The starting design is an 84-residue helical minibinder that lays its first helix against a GTP-binding protein from Methanomassiliicoccales.

Target: MIIHVVGGFLGSGKTTLLIKIAERYIADGKKVTILVNEAGEIGVDGASISSNGLNAIQLQEGCICCTLSGTLQSTMRDIERELDPDVVIIEPTGLALPHKVRELIRGTVSEDEINTIGICDAMRFDKLREKKEDFMRMQLQRSDVLWINKIDAVDFEKVFEVSTWLRSICPNVPIFMVSGKTGEGLEEAFSKSLFL

Starting binder: MSKEEIIEEVNEARRRAGRDLAYFKLTYENYRVDPGLVEAPGPENAKQELRELFEKFMKSGEAYIKAAEKYPEEFVELMERKLQ

This is the structural model for those sequences.
Amino acid sequence: MIIHVVGGFLGSGKTTLLIKIAERYIADGKKVTILVNEAGEIGVDGASISSNGLNAIQLQEGCICCTLSGTLQSTMRDIERELDPDVVIIEPTGLALPHKVRELIRGTVSEDEINTIGICDAMRFDKLREKKEDFMRMQLQRSDVLWINKIDAVDFEKVFEVSTWLRSICPNVPIFMVSGKTGEGLEEAFSKSLFL
Amino acid sequence: MSKEEIIEEVNEARRRAGRDLAYFKLTYENYRVDPGLVEAPGPENAKQELRELFEKFMKSGEAYIKAAEKYPEEFVELMERKLQ
Repeated sequence: MIIHVVGGFLGSGKTTLLIKIAERYIADGKKVTILVNEAGEIGVDGASISSNGLNAIQLQEGCICCTLSGTLQSTMRDIERELDPDVVIIEPTGLALPHKVRELIRGTVSEDEINTIGICDAMRFDKLREKKEDFMRMQLQRSDVLWINKIDAVDFEKVFEVSTWLRSICPNVPIFMVSGKTGEGLEEAFSKSLFL
Repeated sequence: MSKEEIIEEVNEARRRAGRDLAYFKLTYENYRVDPGLVEAPGPENAKQELRELFEKFMKSGEAYIKAAEKYPEEFVELMERKLQ
């Protein structure tokens, strides 16, 4: 199965982009399971999910760290055995580091491809960096690919500023410009980030 | 058109040119930092992609220059606002 771990700070638009990734795989005839922090955020009812080849599973939040790892591994084994999806897309809980989630899943199930997609919010970049820079770095470090989201809300100078900062965290990782709101840049980001 | 509408038209041309430059520059940098991205399209298709992105930037850049030449007072005011 193909596995994407979608990282990024809360409110970065990662849930919207996760749904866009799922829709792209469904359009390619793939059976997709998503693991999200809150199922209500995706705005999809159960009947629509089943008919579209999409399953949504809510990750349990607020667990003690040691039980969270075991819960994720058992959930992934259940998904593999019971749903047998072509693609699993994971939005980690707010405390889980995306690159550690990737490593935990590696060897838990039979994956064909796995990567971490790191989402950085260009619109809130200055505020978040001022208040939460260390946590932003932790969320984005060791990403396999980086997406600068909300490019519809900023000028190109901000995009260059964000990309320079991302290079300081992940110097050898490709960076794409996207808008979950308008769809701009998604085709290029998908072709270079997904396993289509 | 009002003065403000003209200033916004010039600014939109500026934004479009800058966006096209960003796509070109980021795509070039991505191929430089991750040579594996070249393998999927192949080297000649990657070069063609970069040419097309650069040509798109040249077209939007030309449109921006023409807008600035057509509305020189509004262009100067736009630039003064950006310095503040």

Every structure and outcome here is a computed view of the interface, not a laboratory measurement.

In the middle of helix 1, binder Leu21, Ala22, Tyr23, Lys25 and Leu26 cover a hydrophobic patch formed by target Phe160 and Met177. To one side, binder Arg14 and Arg19 pair with acidic target residues. To the other, binder Glu29 pairs with target Arg167, and binder Asn30 hydrogen-bonds to the backbone of target Ile175. This design is our first running best.

## Trial 1: L26K and L37R

With L26K and L37R in place, the binder is predicted to greatly underperform the running best. Binder Leu26 rests on target Met177, and Leu37, in helix 2, on target Pro174 and Lys192. The variant cannot be placed reliably. Both sites plausibly resist positive charge, but we cannot apportion the blame.

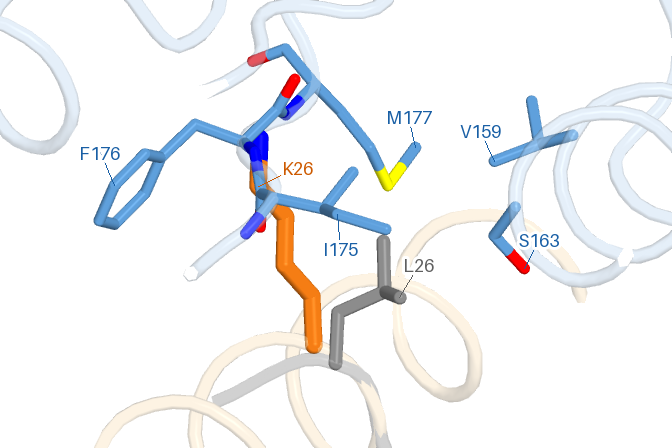
L26K, overlaid on the earlier pose, with the old side chain gray, the new one orange and target residues, including Ile175 and Met177, blue. In every panel, a dashed line is a polar contact in that particular model; a bond that most other predictions lack is treated as absent in the text.

## Trial 2: I7E and G18F

Relative to the running best, I7E and G18F make the predicted interaction stronger. Binder position 7 has no lasting target contact either way. Gly18 only grazes target Phe156, whereas Phe18 lies against target Glu157. Meanwhile, binder Arg15 settles on target Phe156 and takes over from Arg19 the backbone hydrogen bonds to target Ile151 and Val154. Added packing may explain the gain, though neither edit is tested alone. Both are carried forward.

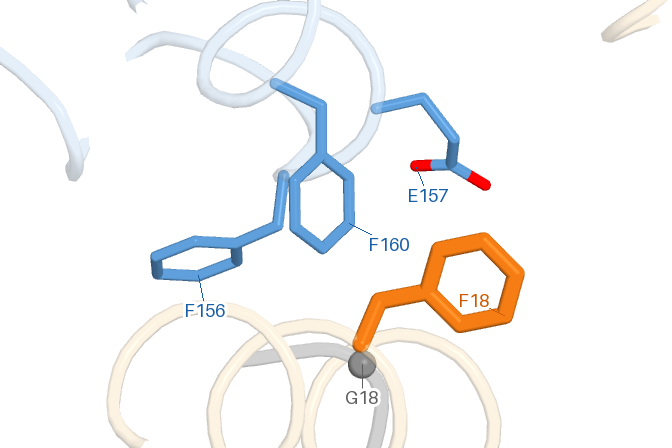
G18F beside target Phe156, Glu157 and Phe160.

## Trial 3: E29D

As a variant of the running best, E29D is predicted to bind about equally well. The shorter aspartate loses the salt bridge to target Arg167, while binder Val33 gains contact with that arginine. The bridge appears dispensable, but the edit is not kept.

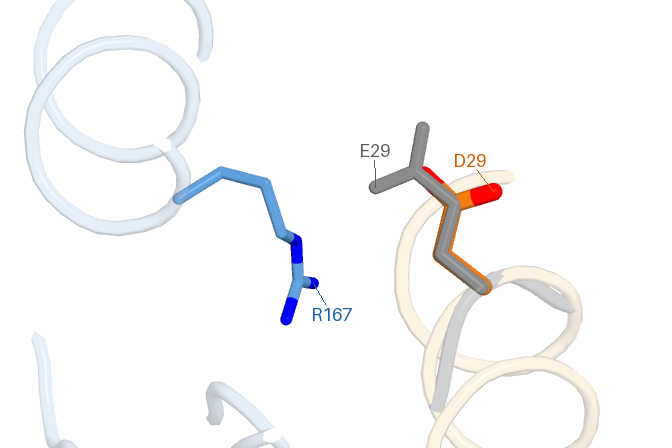
E29D beside target Arg167.

## Trial 4: E29R

E29R seems to diminish predicted affinity sharply. A positive side chain replaces the partner of target Arg167, and no dependable binding arrangement emerges. Since aspartate gives up the bridge harmlessly, charge repulsion or added bulk is the likelier cause.

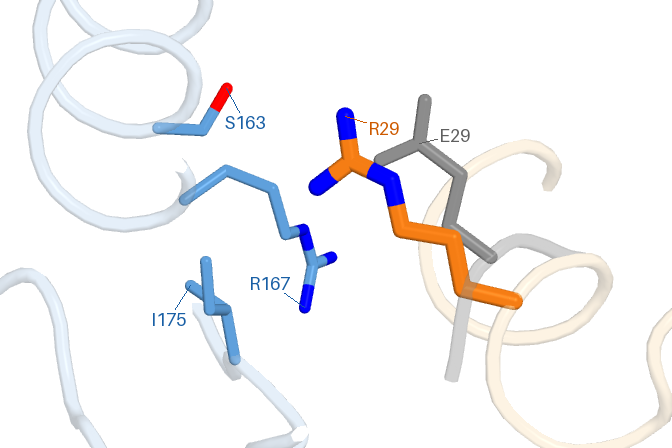
E29R, overlaid on the earlier pose, near target Ser163, Arg167 and Ile175.

## Trial 5: L26I

The expected effect of L26I is that binding gets weaker. Binder Leu26 sits against target Ile175 and Met177; isoleucine keeps both and adds target Ser163. The contacts alone do not explain the loss. Isoleucine branches closer to the backbone, which may suit this helical site less well.

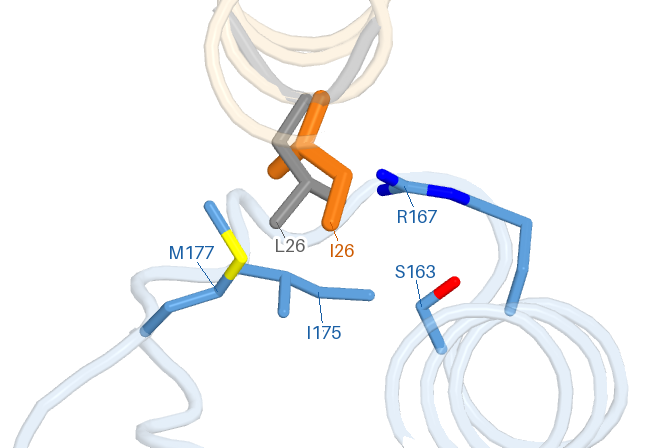
L26I among target Ser163, Arg167, Ile175 and Met177.

## Trial 6: R14N and E49S

With R14N and E49S, the binder is predicted to rank alongside the running best. Asn14 gives up a salt bridge to target Glu157, which binder Lys82 picks up. In helix 3, Ser49 removes a negative charge near target Glu188. These effects may cancel or may each be small. Neither edit is kept.

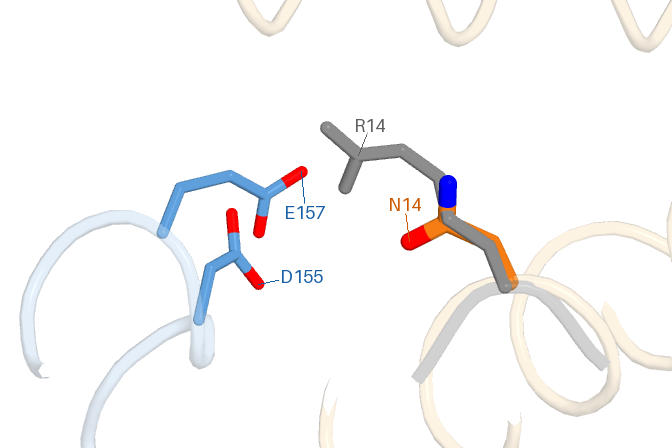
R14N beside target Asp155 and Glu157.

## Trial 7: R15L and R19L

With R15L and R19L in place, the binder falls far short of the running best in predicted binding. Both arginines lean on target Phe156, and Arg15 also hydrogen-bonds to the target backbone. Leucine side chains cannot supply such bonds, which may be why the variant finds no convincing placement, although either edit could be responsible.

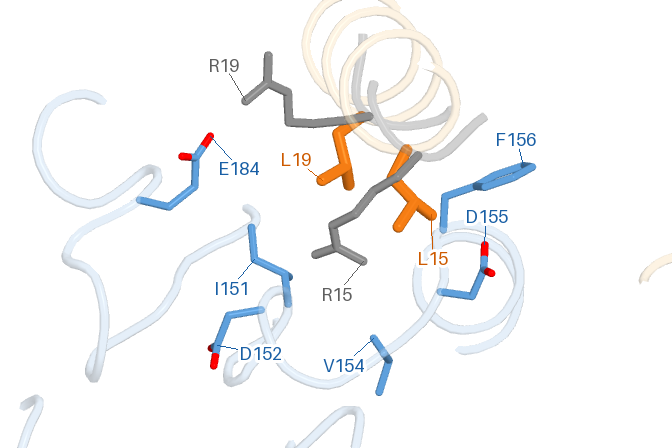
R15L and R19L near target Ile151, Val154, Phe156 and Glu184.

## Trial 8: F18L

Relative to the running best, F18L makes the modelled interaction neither stronger nor weaker. Leucine keeps the contact with target Glu157 and also reaches target Phe160, suggesting that this site does not require an aromatic ring. The binder retains Phe18.

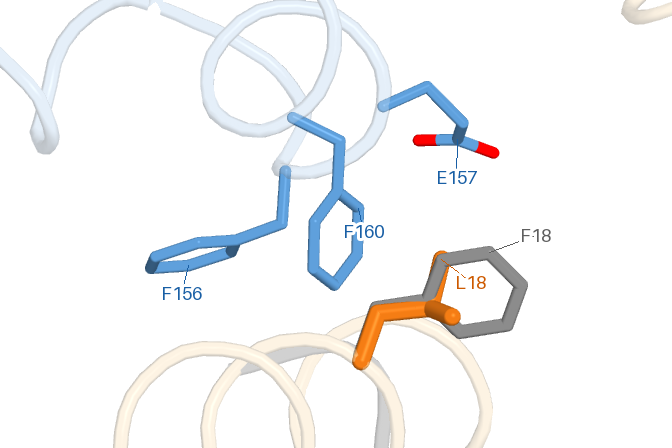
F18L beside target Phe156, Glu157 and Phe160.

## Trial 9: R19Y and N30V

The variant carrying R19Y and N30V is predicted to be a much weaker binder than the running best. Before the edits, binder Arg19 touches target Phe156, while Asn30 nestles against target Pro174 and bonds to the Ile175 backbone. Valine's side chain cannot form that bond, and a rigid tyrosine may fit poorly. The new contacts are too uncertain to describe.

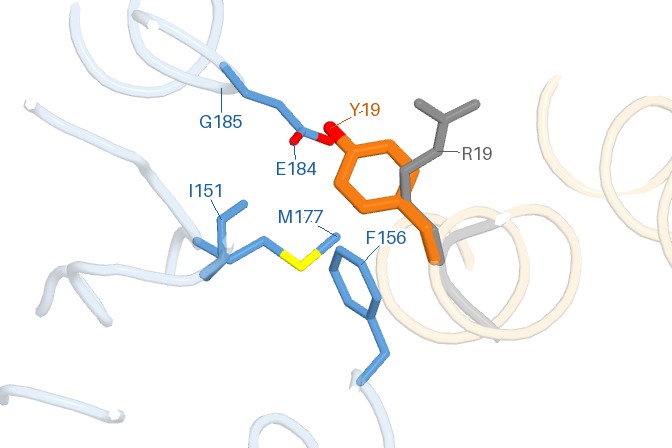
R19Y, overlaid on the earlier pose, near target Phe156, Met177 and Glu184.

## Trial 10: R19V and K82R

R19V and K82R together seem to diminish computed affinity greatly. In helix 4, Arg82 preserves the salt bridge to target Asp155. Val19, however, leaves target Phe156 and only brushes Met177 and Glu184, while binder Arg15 loses its hold on the target backbone and Phe156. New contacts elsewhere do not appear to compensate. Arg19 may help position Arg15, though the edits are not separated.

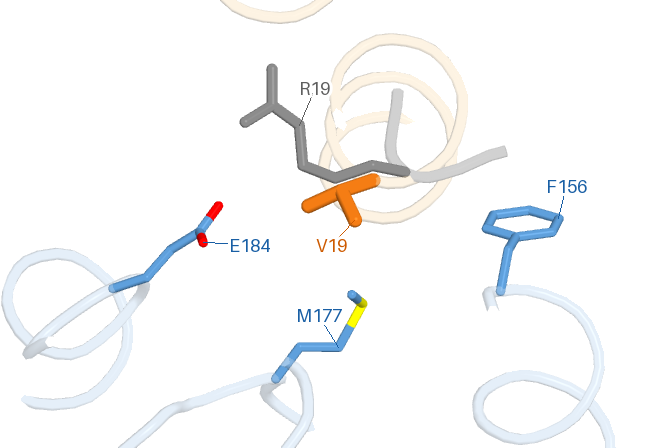
R19V near target Phe156, Met177 and Glu184.

## Trial 11: A22I and N30D

The expected effect of A22I and N30D is that binding gets much weaker. The variant has no trustworthy pose, so we reason from the old one. Binder Ala22 fits against target Phe160 and Met177, where isoleucine may be too large. Asp30 lacks the amide hydrogens that asparagine can offer the backbone of target Ile175. Either change could be costly.

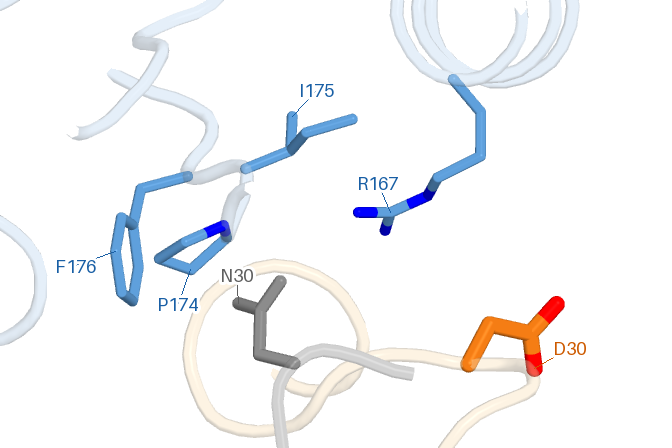
N30D, overlaid on the earlier pose, near target Arg167, Pro174 and Ile175.

## Trial 12: R19V and N30V

With R19V and N30V, the binder is predicted to rank far below the running best. Again its placement is uncertain. Valine has neither the reach of Arg19 toward target Phe156 nor the amide that links Asn30 to target Ile175. Both positions look sensitive, but neither has been edited alone.

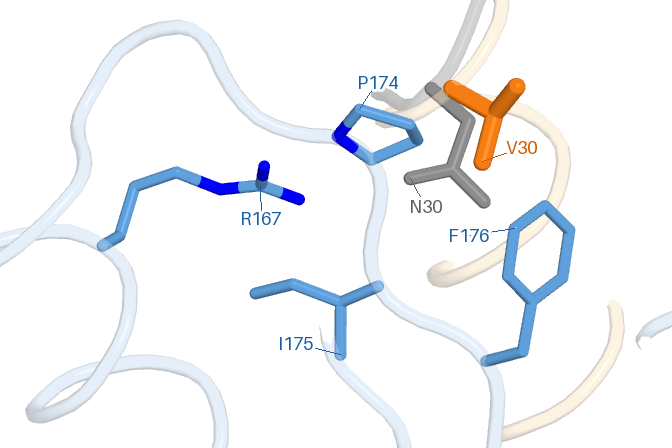
N30V, overlaid on the earlier pose, near target Arg167, Pro174 and Ile175.

## Trial 13: K25Y

With K25Y in place, the binder is predicted to outperform the running best. Both side chains contact target Phe160, but tyrosine plausibly offers that ring a broader, more rigid surface. Elsewhere, binder Arg14 regains a salt bridge to target Asp155, and target Arg167 trades its bridge with binder Glu29 for contact with Val33. K25Y is carried forward.

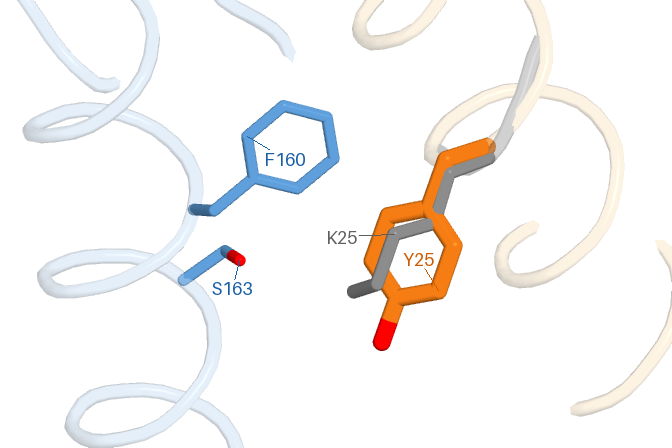
K25Y beside target Phe160 and Ser163.

## Trial 14: L26T

Relative to the running best, L26T makes the predicted interaction weaker. Threonine, smaller and more polar, scarcely reaches target Ile175 and Met177, which leucine covers. Like isoleucine, it branches near the backbone, so shape may matter as well as hydrophobicity.

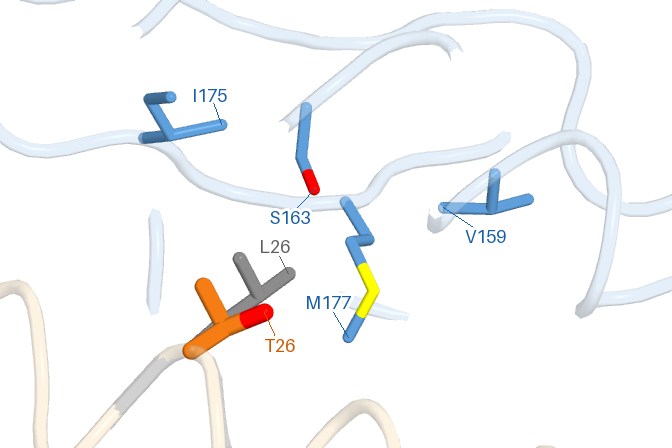
L26T among target Val159, Ser163, Ile175 and Met177.

## Trial 15: V10L

As a variant of the running best, V10L is expected to be an equally effective binder. Neither side chain makes lasting contact with the target from this early part of helix 1. Val10 stays.

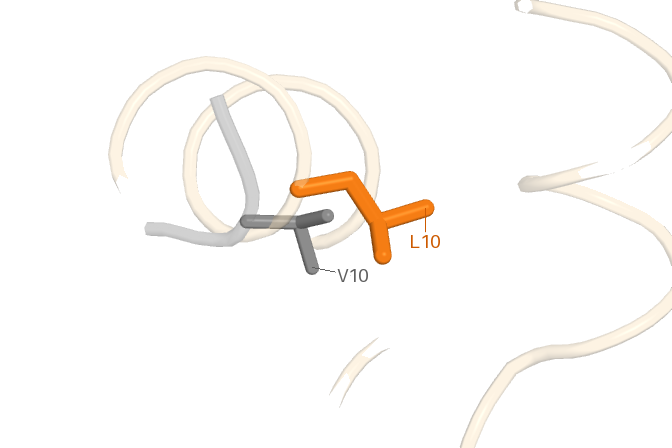
V10L, with no target residue close enough to draw.

## Trial 16: L26V and V33A

L26V and V33A seem to diminish predicted affinity severely. Val26 still meets target Ile175 and Met177, while Ala33 keeps target Asn172 but loses Arg167. Binder Leu21 and Ala22 both lose contact with target Phe160, suggesting that the helix sits differently. We cannot assign the loss to one edit, and neither is kept.

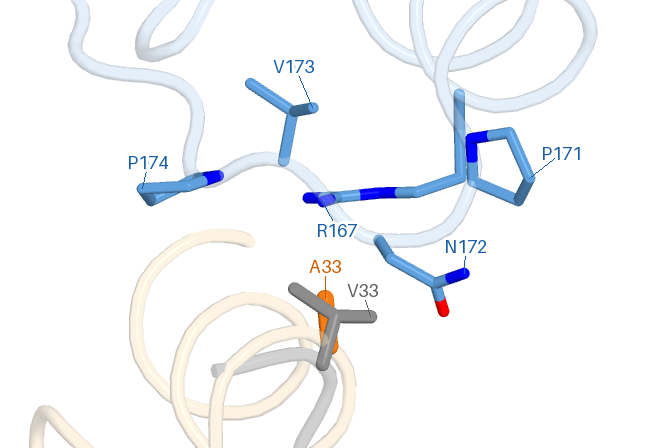
V33A near target Arg167, Asn172 and Pro174.

## What this target wants

The best design overall comes from trial 13. It carries I7E, G18F and K25Y, and is predicted to bind far better than the start.

Final binder: MSKEEIEEEVNEARRRAFRDLAYFYLTYENYRVDPGLVEAPGPENAKQELRELFEKFMKSGEAYIKAAEKYPEEFVELMERKLQ

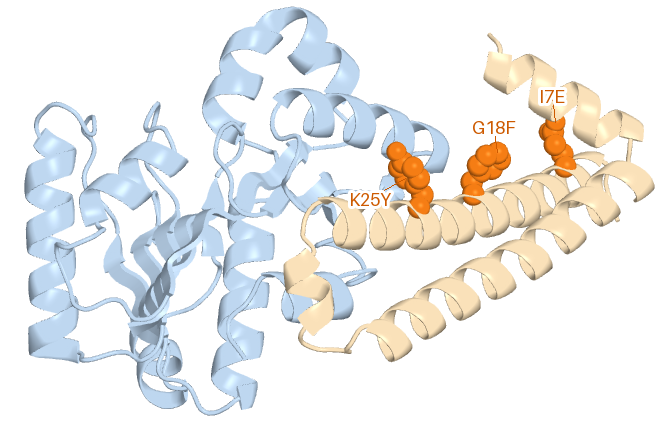
The final complex, with the target pale blue, the binder pale orange and side chains that differ from the start as orange spheres.

The predictions favor a helix that closely covers target Phe160, Ile175 and Met177. On the binder, that means tyrosine at 25, leucine at 26, phenylalanine or leucine at 18 and, less certainly, alanine at 22 and valine at 33. They also favor keeping the flanking polar residues: Arg15 and Asn30 for hydrogen bonds to the target backbone, and Arg19 against target Phe156. The evidence for these three comes from paired edits.

The predictions argue against isoleucine or threonine at binder position 26, probably valine and lysine too, and against arginine at 29, facing target Arg167. Individual salt bridges from binder positions 14 and 29 appear more negotiable than the fit of the hydrophobic centre.